# Reshaping a nanobody's grip on a bacterial lectin domain

The target is a bulb-type lectin domain-containing protein from Streptomyces, and the sequence below may be just one domain of it. The binder is a nanobody, a single antibody domain that reaches its target mainly through three loops, CDR1 to CDR3. Every structure and binding outcome here is computed by a prediction model; none is a laboratory measurement.

Target sequence: MHSDRMRITMRAGGDLVISDENGTVRWSSGTTGQNNYATFKADGELVVRSAYQHTLWSSRTGGHTGAKLVIQNDGNVTILSSGDQTLWAAGTQH

Starting nanobody: DVQLVESGGGLVQAGGSLGLSCAASGTIFKNNFMGWYRQAPGKQREMVATSNSRGNGFYADSAKGRFTISRDNAKNTVYLQMNSLKPEDTAVYYCNYIAVSPYPRDSEYWGQGTQVTVSS

In silico complex, binder last:
Amino acid sequence: MHSDRMRITMRAGGDLVISDENGTVRWSSGTTGQNNYATFKADGELVVRSAYQHTLWSSRTGGHTGAKLVIQNDGNVTILSSGDQTLWAAGTQH
Amino acid sequence: DVQLVESGGGLVQAGGSLGLSCAASGTIFKNNFMGWYRQAPGKQREMVATSNSRGNGFYADSAKGRFTISRDNAKNTVYLQMNSLKPEDTAVYYCNYIAVSPYPRDSEYWGQGTQVTVSS
Repeated sequence: MHSDRMRITMRAGGDLVISDENGTVRWSSGTTGQNNYATFKADGELVVRSAYQHTLWSSRTGGHTGAKLVIQNDGNVTILSSGDQTLWAAGTQH
Repeated sequence: DVQLVESGGGLVQAGGSLGLSCAASGTIFKNNFMGWYRQAPGKQREMVATSNSRGNGFYADSAKGRFTISRDNAKNTVYLQMNSLKPEDTAVYYCNYIAVSPYPRDSEYWGQGTQVTVSS
């Protein structure tokens, strides 16, 4: 997932990072593991998991069917409810 | 939506071998995990083995050295070869598909299960 402002990337070392236009990391899940993955669940929870399906990091935004993961024009990355209320934000606006 | 069809379960004597197969159809995600979980009576469902889209295999300790997961991405099919089977391997084996997506959708899909019975 990316835009002109931000890129969301799973690094080879297992860290989910949000980088700006210049490649500067502005947010990190702080996770490690060579085969980690990130997925956005239907209930609105963003998770980082190991290949053994252990949850390593969570946005803690479950229970919000209809939520969406959005890269905002100001560079913030947010999880919004179906009613456009902010459930989680990376704080990457710049 | 992903549909999963398992096959290959059955009755086998201890020390024997059995191969399981699971084919995925429907909306297939390029980045996914396919694998096998099992549930014995009175026990919680547990991971046995899983494989990412690159074909790397990841195994529970109980399966390591005896079971081999493999996949054929052209057929969207995962295989579990089970060798040196023990009575404690007796369980219903479930195929599992995990879609990796930045978009909100159902990310976990399960087969109906196939019974594996290992007699002593």

Residue numbers simply count along each chain as shown, so they are not a standard antibody numbering scheme.

In the starting model, CDR3 does much of the work. The binder's Ile98 and Val100 pack on the target's Tyr37, Pro102 rests on Met1, and Pro104 meets Phe40. The backbones of Ala99 and Ser101 hydrogen-bond to Thr39, the backbone of Arg105 pairs with that of Ala42, and Glu108 forms a salt bridge with Arg49. From CDR1, Phe33 packs on Tyr37 and Ala51. CDR2 adds Phe58, against Asn35, Ala51 and Tyr52, and the framework residue Met47 also sits on Tyr52.

Each design below changes the parent sequence, meaning the best version so far. At first, that is the starting nanobody.

## p.Tyr59Gly/p.Glu108Met

Problem: In CDR2, Tyr59 lies at the edge of the interface, just within reach of the target's Tyr52. In CDR3, Glu108 holds Arg49 through a salt bridge. Would you expect p.Tyr59Gly/p.Glu108Met to help this binder engage the target?

Solution: No, the pair is predicted to hinder engagement, so the parent sequence stays. The model finds no reliable placement for the variant, so new contacts can't be read. A likely factor is charge: Met cannot replace Glu's salt bridge to Arg49. The two swaps came together, so their shares are unknown.

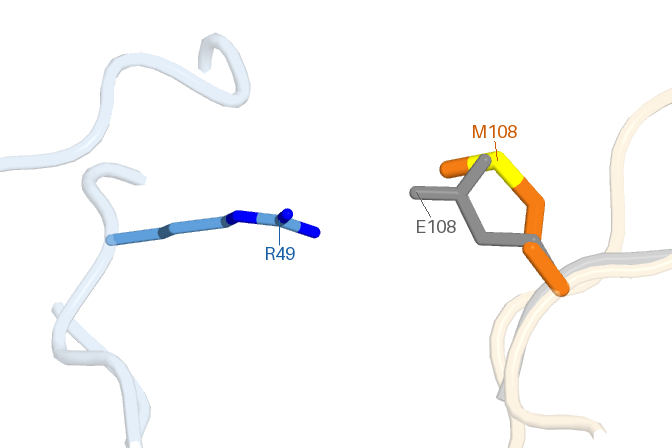
Close-up of p.Glu108Met laid onto the earlier pose near the target's Arg49, with the old side chain gray, the new one orange and the target blue. These views use one predicted model apiece and draw its polar contacts as dashes; the description keeps to bonds found in a majority of the models.

## p.Ile98Lys/p.Ser101Asp

Problem: Both residues are in CDR3. Ile98 packs its greasy side chain on Tyr37, while Ser101 uses its backbone to hydrogen-bond to Thr39. Does p.Ile98Lys/p.Ser101Asp raise binding?

Solution: It doesn't; predicted binding falls, and the parent sequence is kept. The variant's pose is too uncertain to show what replaces the old contacts. Lys probably suits the spot beside Tyr37 less well because it brings a charge where a nonpolar side chain had packed. The effect of Asp101 can't be separated from it.

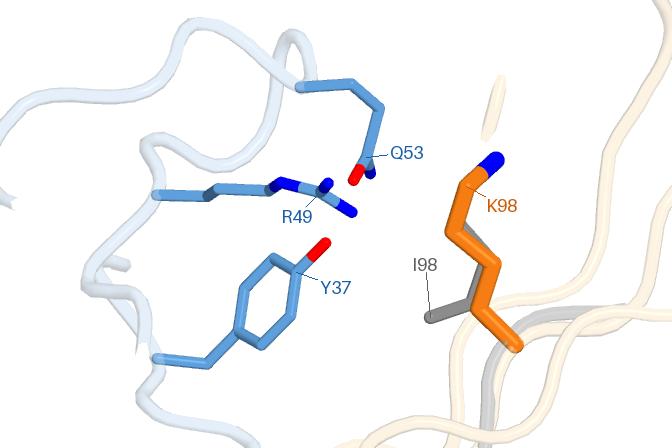
Close-up of p.Ile98Lys laid onto the earlier pose, with the target's Tyr37, Arg49 and Gln53.

## p.Ser107Glu

Problem: Ser107, late in CDR3, is a small residue lying close to the target's Thr39 and Lys41 without gripping either firmly. Evaluate p.Ser107Glu: better binder, worse binder, or equivalent?

Solution: Worse binder, by prediction, so Ser107 remains. A negative charge near Lys41 might look attractive, but the model doesn't settle on a dependable pose, and the available contacts don't explain the loss.

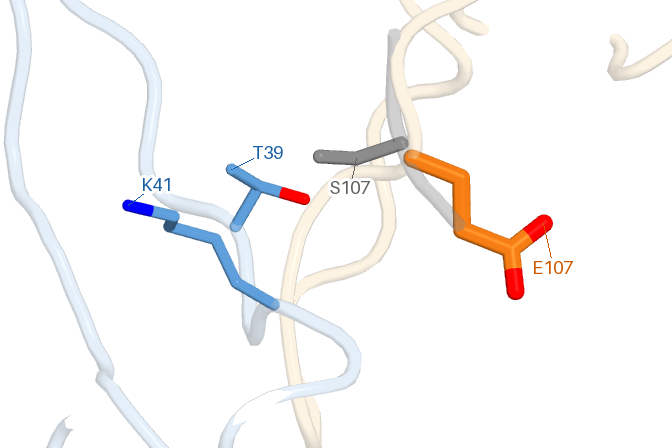
Close-up of p.Ser107Glu laid onto the earlier pose, with the target's Thr39 and Lys41.

## p.Phe58Met/p.Ala99Gly

Problem: Phe58 in CDR2 spreads an aromatic ring over Asn35, Ala51 and Tyr52. Ala99 in CDR3 contributes a backbone hydrogen bond to Thr39. Does p.Phe58Met/p.Ala99Gly strengthen or weaken the complex with the target?

Solution: It weakens the modelled complex, and the parent sequence carries on unchanged. No trustworthy pose emerges for comparing contacts. Met is nonpolar but lacks Phe's aromatic ring, which may matter beside Tyr52. Gly99 could also contribute, and this design cannot tell them apart.

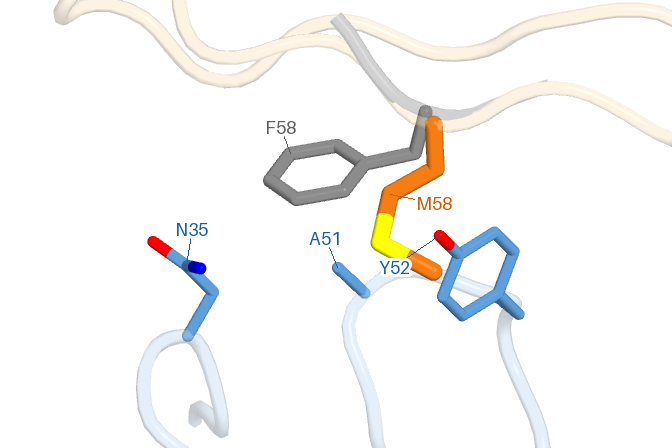
Close-up of p.Phe58Met laid onto the earlier pose, with the target's Asn35, Ala51 and Tyr52.

## p.Phe33Trp/p.Pro102Val

Problem: Phe33 in CDR1 packs on Tyr37 and Ala51. Pro102, at the far end of the contact in CDR3, rests on Met1. Does the p.Phe33Trp/p.Pro102Val variant enhance binding of the binder to the target?

Solution: Yes, it enhances predicted binding, and both swaps join the parent sequence. Trp33 keeps the contacts with Tyr37 and Ala51 and adds Asn35; Val102 still packs on Met1. The larger aromatic surface of Trp is a plausible contributor, though the pair doesn't reveal how much Val102 adds.

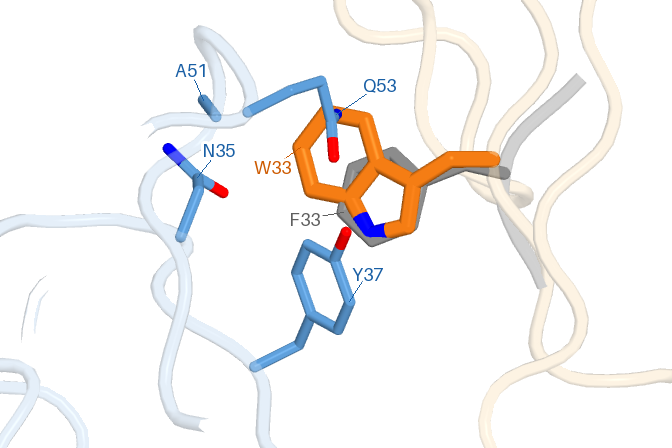
Close-up of p.Phe33Trp, with the target's Asn35, Tyr37, Ala51 and Gln53.

## p.Phe58Ile/p.Tyr59Met/p.Pro104Leu

Problem: Phe58 still covers Asn35, Ala51 and Tyr52, with Tyr59 beside it near Tyr52. Over in CDR3, Pro104 packs on Phe40. How does p.Phe58Ile/p.Tyr59Met/p.Pro104Leu fare against the parent sequence?

Solution: It fares much worse in the prediction, and none of the three swaps is kept. The model gives no clear view of the new contacts. Two aromatic side chains disappear from CDR2 at once, which may cost packing near Tyr52, but the trio doesn't isolate any one change.

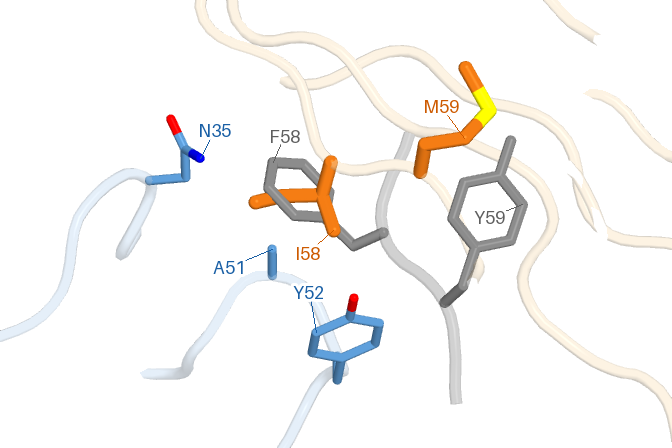
Close-up of p.Phe58Ile/p.Tyr59Met, with the target's Asn35, Ala51 and Tyr52.

## p.Phe58Leu

Problem: Here Phe58 changes alone. Leu is also greasy, but has no ring to lay against Asn35, Ala51 and Tyr52. Would you expect p.Phe58Leu to help this binder engage the target?

Solution: No, it should hinder engagement badly, according to the model. Phe58 stays in the parent sequence. The new pose is unresolved, but with a single swap the predicted loss belongs to this position. Hydrophobicity alone does not seem to be enough; the aromatic ring is probably important.

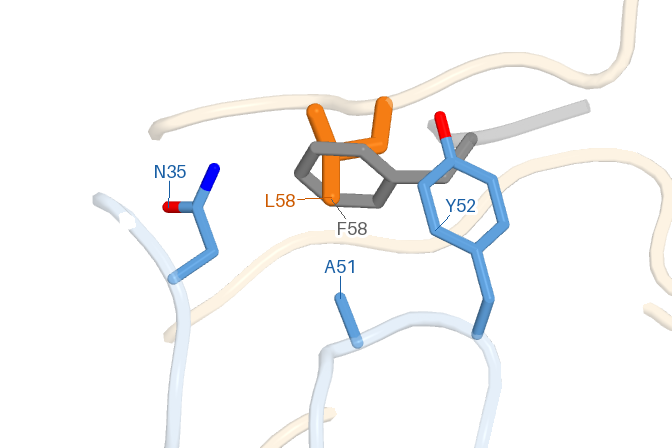
Close-up of p.Phe58Leu, with the target's Asn35, Ala51 and Tyr52.

## p.Arg105Ser

Problem: Arg105 in CDR3 pairs with Ala42 of the target, backbone to backbone. Say whether p.Arg105Ser, which removes a long, positively charged side chain, raises binding.

Solution: It doesn't; predicted binding is about flat, and the parent sequence keeps Arg105. Ser105 makes the same backbone pairing with Ala42. That offers a simple reading: the main contact here does not depend on the Arg side chain.

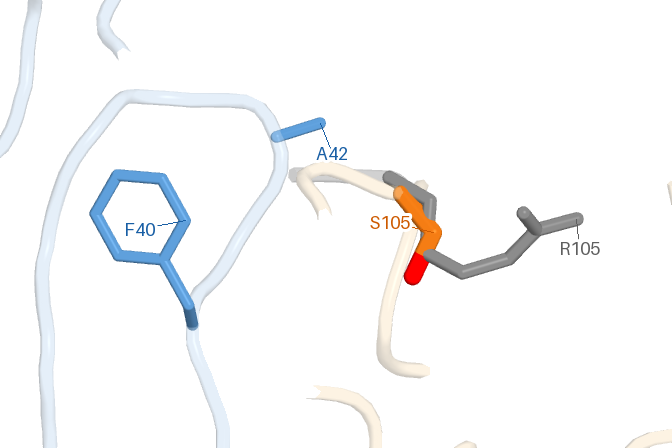
Close-up of p.Arg105Ser, with the target's Phe40 and Ala42.

## p.Tyr103Gly/p.Ser107Trp

Problem: Tyr103 sits loosely near Phe40, and Ser107 lies near Thr39 and Lys41. One CDR3 position loses its side chain while the other gains a very large one. Is p.Tyr103Gly/p.Ser107Trp a better binder, a worse one, or an equivalent?

Solution: A much worse binder, the model predicts, so neither swap is kept. Gly103 remains near Phe40, and Trp107 makes only light contact with Thr39 and Phe40. Elsewhere, Ile98 loses Gln53, Ser101 loses its backbone hydrogen bond to Thr39, and Pro104 no longer packs on Phe40. Trp's bulk may disturb the loop, but Gly103 could share the blame.

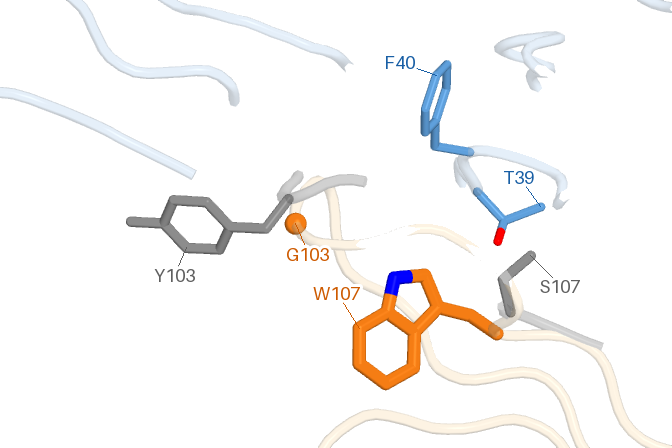
Close-up of p.Tyr103Gly/p.Ser107Trp with the old binder laid onto the new pose, beside the target's Thr39 and Phe40.

## p.Trp33Tyr/p.Asn52Ser/p.Ala99Leu

Problem: Trp33 packs on Asn35, Tyr37 and Ala51. Asn52 in CDR2 lightly approaches Asn35, and Ala99 hydrogen-bonds to Thr39 through its backbone. Does p.Trp33Tyr/p.Asn52Ser/p.Ala99Leu strengthen or weaken the complex?

Solution: It weakens the predicted complex, and Trp33, Asn52 and Ala99 all stay. Tyr33 still packs on Tyr37 and Ala51, and its side chain hydrogen-bonds to the backbone of Asn35. Ser52 has no lasting contact, Leu99 keeps the backbone bond, and Val102 gains Leu69. Tyr's smaller aromatic surface may be part of the cost, though three swaps are mixed here.

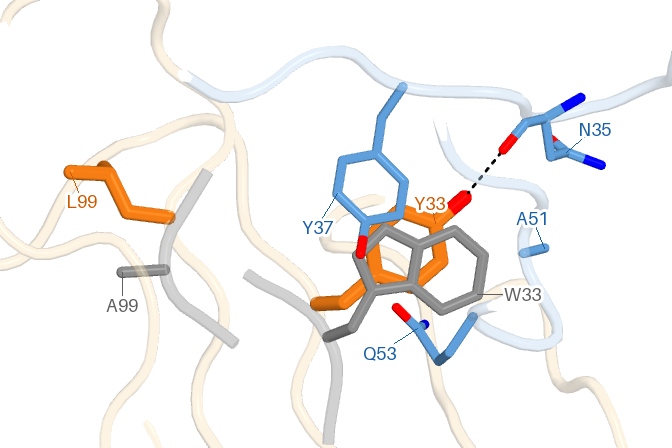
Close-up of p.Trp33Tyr/p.Ala99Leu, with the target's Asn35, Tyr37, Ala51 and Gln53.

## p.Ser101Asn

Problem: Ser101 works through its backbone, hydrogen-bonding to Thr39 and pairing with the backbone of Phe40. Does the p.Ser101Asn variant enhance binding of the binder to the target?

Solution: No, it reduces predicted binding, so Ser101 is retained. Asn101 merely comes close to Ala38. Ile98 trades Gln53 for Thr39, and Ser107 gains side-chain hydrogen bonds to Thr39 and to the backbone of Phe40. Meanwhile, Pro104 loses Phe40 and Arg105 loses its backbone pairing with Ala42. The larger polar side chain may disfavor the loop shape that supported those backbone contacts.

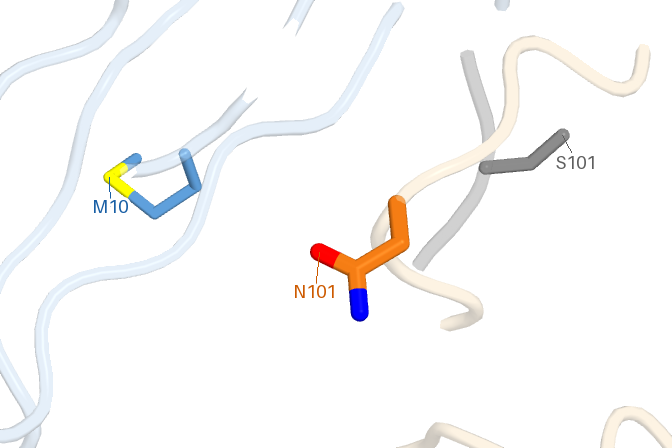
Close-up of p.Ser101Asn with the old binder laid onto the new pose, beside the target's Met10.

## p.Pro104Thr

Problem: Pro104 packs on Phe40. Thr is more polar and lacks Pro's rigid ring. How does p.Pro104Thr compare with the parent sequence?

Solution: It fares better in the prediction, and Thr104 is carried forward. Thr104 itself has only a loose contact with Phe40, and the backbone bonds from Ala99 and Ser101 to Thr39 disappear, as does Ile98's contact with Gln53. In return, Val102 packs on Ile8, Ala38 and Thr39. This better-buried greasy side chain may be what outweighs the losses.

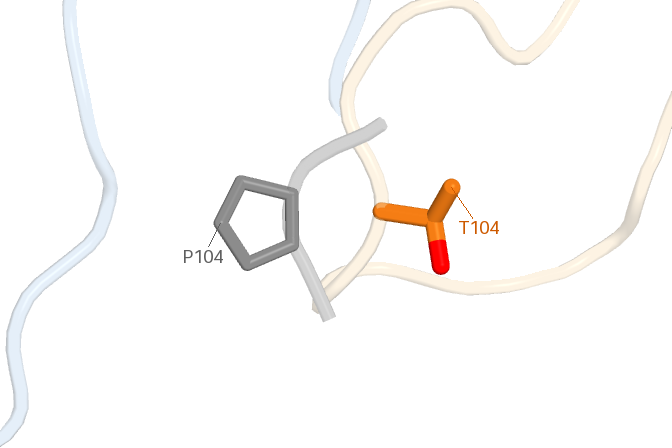
Close-up of p.Pro104Thr with the old binder laid onto the new pose; no target residue is close enough to be drawn.

## p.Thr50Val

Problem: Thr50 in CDR2 packs on Gln53, and its side chain hydrogen-bonds to the backbone of Ala51. Val has a similar size but cannot make that bond. Would you expect p.Thr50Val to help?

Solution: Yes, it should help, by the model's estimate, and Val50 enters the parent sequence. The packing on Gln53 remains while the hydrogen bond goes. The listed contacts alone don't explain the gain; one possibility is that nonpolar Val is easier to bury than Thr.

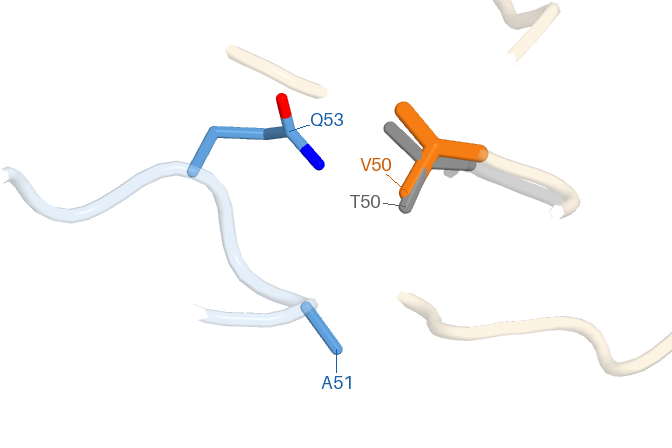
Close-up of p.Thr50Val, with the target's Ala51 and Gln53.

## p.Val102His

Problem: Val102 now nestles against Ile8, Ala38, Thr39 and Leu46, a largely greasy patch. Say whether p.Val102His raises binding.

Solution: It doesn't; it lowers predicted binding sharply, and Val102 stays. His102 only skirts Phe40. Tyr103 gains packing on Met1 and Phe40, and Ser101's backbone pairs with Ala38 instead of Phe40. Arg105 loses both its packing on Phe40 and its backbone pairing with Ala42. His is more polar than Val, which probably makes it a poor match for this patch.

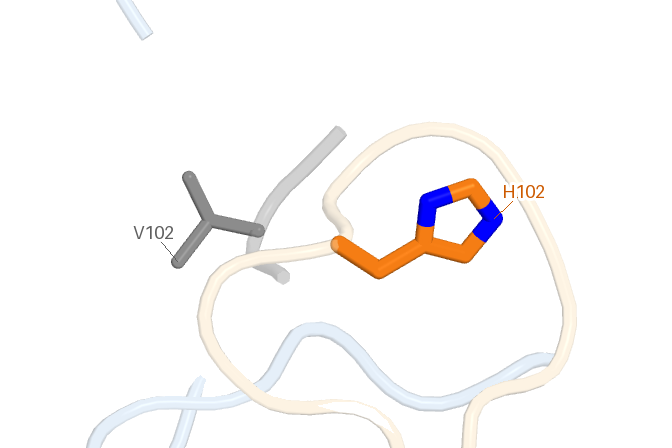
Close-up of p.Val102His with the old binder laid onto the new pose; no target residue is close enough to be drawn.

## p.Ser101Arg/p.Arg105Leu/p.Ser107Thr

Problem: Ser101 pairs with Phe40 through its backbone. Arg105 packs on Phe40, pairs with Ala42's backbone, and reaches the backbone of Ala67 with its side chain. Ser107 packs on Thr39 and hydrogen-bonds to Phe40's backbone through its side chain. Evaluate p.Ser101Arg/p.Arg105Leu/p.Ser107Thr: better, worse, or equivalent?

Solution: Much worse, in the model's judgment, and all three residues are retained. The predicted pose is too unsettled to assign new contacts. Bulky, charged Arg101 may fit poorly where a small residue had been, but the combined design cannot confirm that.

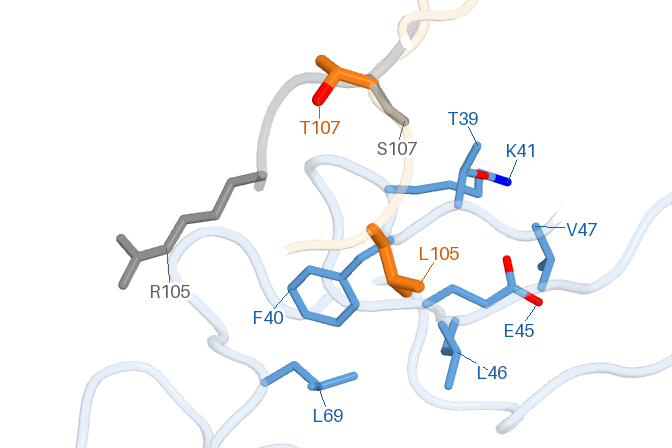
Close-up of p.Arg105Leu/p.Ser107Thr laid onto the earlier pose, with target residues including Thr39, Phe40, Leu46 and Leu69.

## p.Arg54Ile/p.Ile98Leu/p.Ser107Asn

Problem: Arg54 in CDR2 hydrogen-bonds to Asn35. In CDR3, Ile98 packs on Tyr37, and Ser107 contacts Thr39 and Phe40's backbone. Does p.Arg54Ile/p.Ile98Leu/p.Ser107Asn strengthen or weaken the complex?

Solution: It weakens the predicted complex, and the parent sequence is unchanged. Ile54 has no stable target contact. Leu98 packs on Tyr37 and Thr39, while Asn107 hydrogen-bonds to Thr39 and to Phe40's backbone. Ser101 gains a backbone bond to Thr39, but Arg105's pairing with Ala42 and Glu108's salt bridge to Arg49 are gone. Losing that charge pairing may contribute, whichever swap causes it.

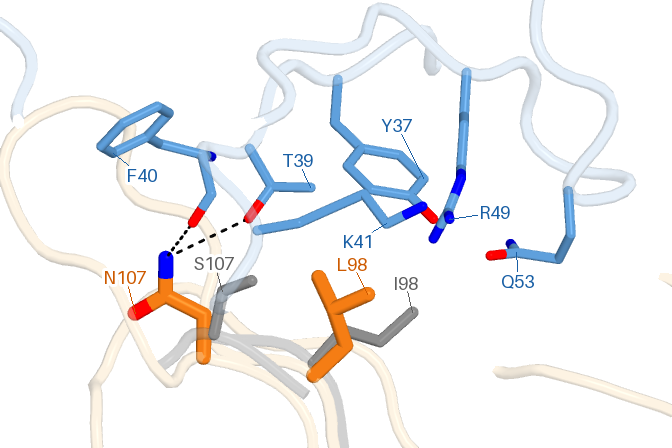
Close-up of p.Ile98Leu/p.Ser107Asn, with target residues including Tyr37, Thr39, Phe40 and Arg49.

## p.Phe29Tyr

Problem: Phe29 belongs to CDR1 but has no lasting contact with the target. Does p.Phe29Tyr, which adds a hydroxyl group to the ring, enhance binding?

Solution: No, predicted binding is essentially unaltered, and the parent sequence keeps Phe29. Tyr29 doesn't establish a lasting contact either. The small effect is consistent with a position away from the working interface.

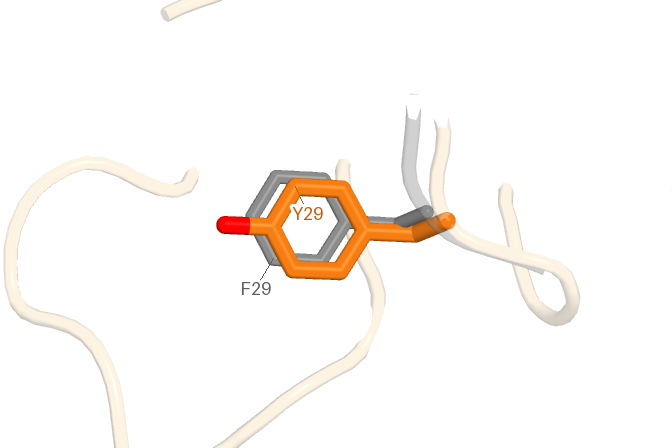
Close-up of p.Phe29Tyr; no target residue is close enough to be drawn.

## p.Ser101Thr/p.Arg105Ala/p.Asp106Ser

Problem: Ser101 pairs with Phe40's backbone. Arg105 packs on Phe40, pairs with Ala42, and reaches Ala67's backbone. Asp106 lies close to Ala42. How does p.Ser101Thr/p.Arg105Ala/p.Asp106Ser fare against the parent sequence?

Solution: It fares better in the prediction, and all three swaps are adopted. Thr101 keeps the backbone pairing with Phe40, Ala105 still packs on that residue, and Ser106 pairs through its backbone with Phe40 and Ala42. Ala99 regains its backbone bond to Thr39. Ile98 moves from Tyr37 to Thr39, while Trp33 loses Asn35 and Val102 loses Thr39. The renewed backbone pairing may help, but credit belongs to the trio.

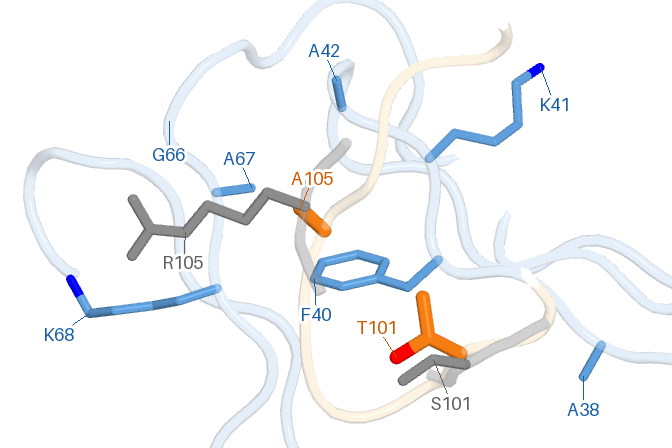
Close-up of p.Ser101Thr/p.Arg105Ala, with target residues including Ala38, Phe40, Ala42 and Ala67.

## The best design

This last variant is the overall best, with predicted binding far better than that of the starting nanobody. It carries Trp33, Val50, Thr101, Val102, Thr104, Ala105 and Ser106.

Best nanobody: DVQLVESGGGLVQAGGSLGLSCAASGTIFKNNWMGWYRQAPGKQREMVAVSNSRGNGFYADSAKGRFTISRDNAKNTVYLQMNSLKPEDTAVYYCNYIAVTVYTASSEYWGQGTQVTVSS

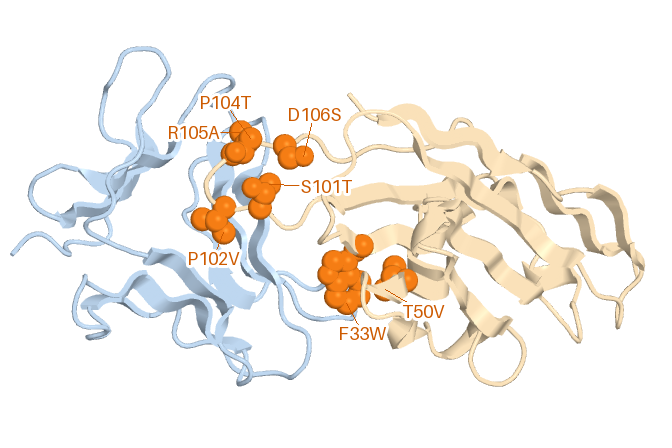
The whole final complex, with the target pale blue, the binder pale orange and the side chains that differ from the start shown as orange spheres.

## What this target wants from a binder

The predictions favor a binder that lays aromatic and greasy side chains over the target's loops while lining up CDR3's backbone with the strand around Thr39 to Ala42.

At position 58, keep Phe. It covers Asn35, Ala51 and Tyr52, and the Leu swap alone carries a large predicted penalty. Met and Ile also appear in weaker designs, though alongside other changes. At position 33, a broad aromatic looks best: Trp arrives in a better design and Tyr in a weaker one, but neither was tested alone.

Position 102 needs a compact, nonpolar side chain. In the final model, Val packs on Ile8 and Leu46, and replacing it with His alone is strongly disfavored. At position 50, Val is favored over Thr even without the hydrogen bond. Position 104 favors Thr over Pro, perhaps because of how neighboring Val102 settles.

Positions 101, 105 and 106 contribute largely through backbone contacts or modest packing. At 101, Asn alone is disfavored, while Thr belongs to the best trio. At 105, Ser is tolerated and Ala works in that trio, so a long charged side chain seems unnecessary. Keep 107 small: Glu alone is disfavored, and larger residues appear only in weaker combinations.

Finally, keep Glu108 facing Arg49 and a nonpolar residue at 98. The evidence for both is suggestive, since their replacements always came with other swaps. Above all, avoid putting charge or polarity into greasy contacts, and avoid changes that pull CDR3 away from the target's strand.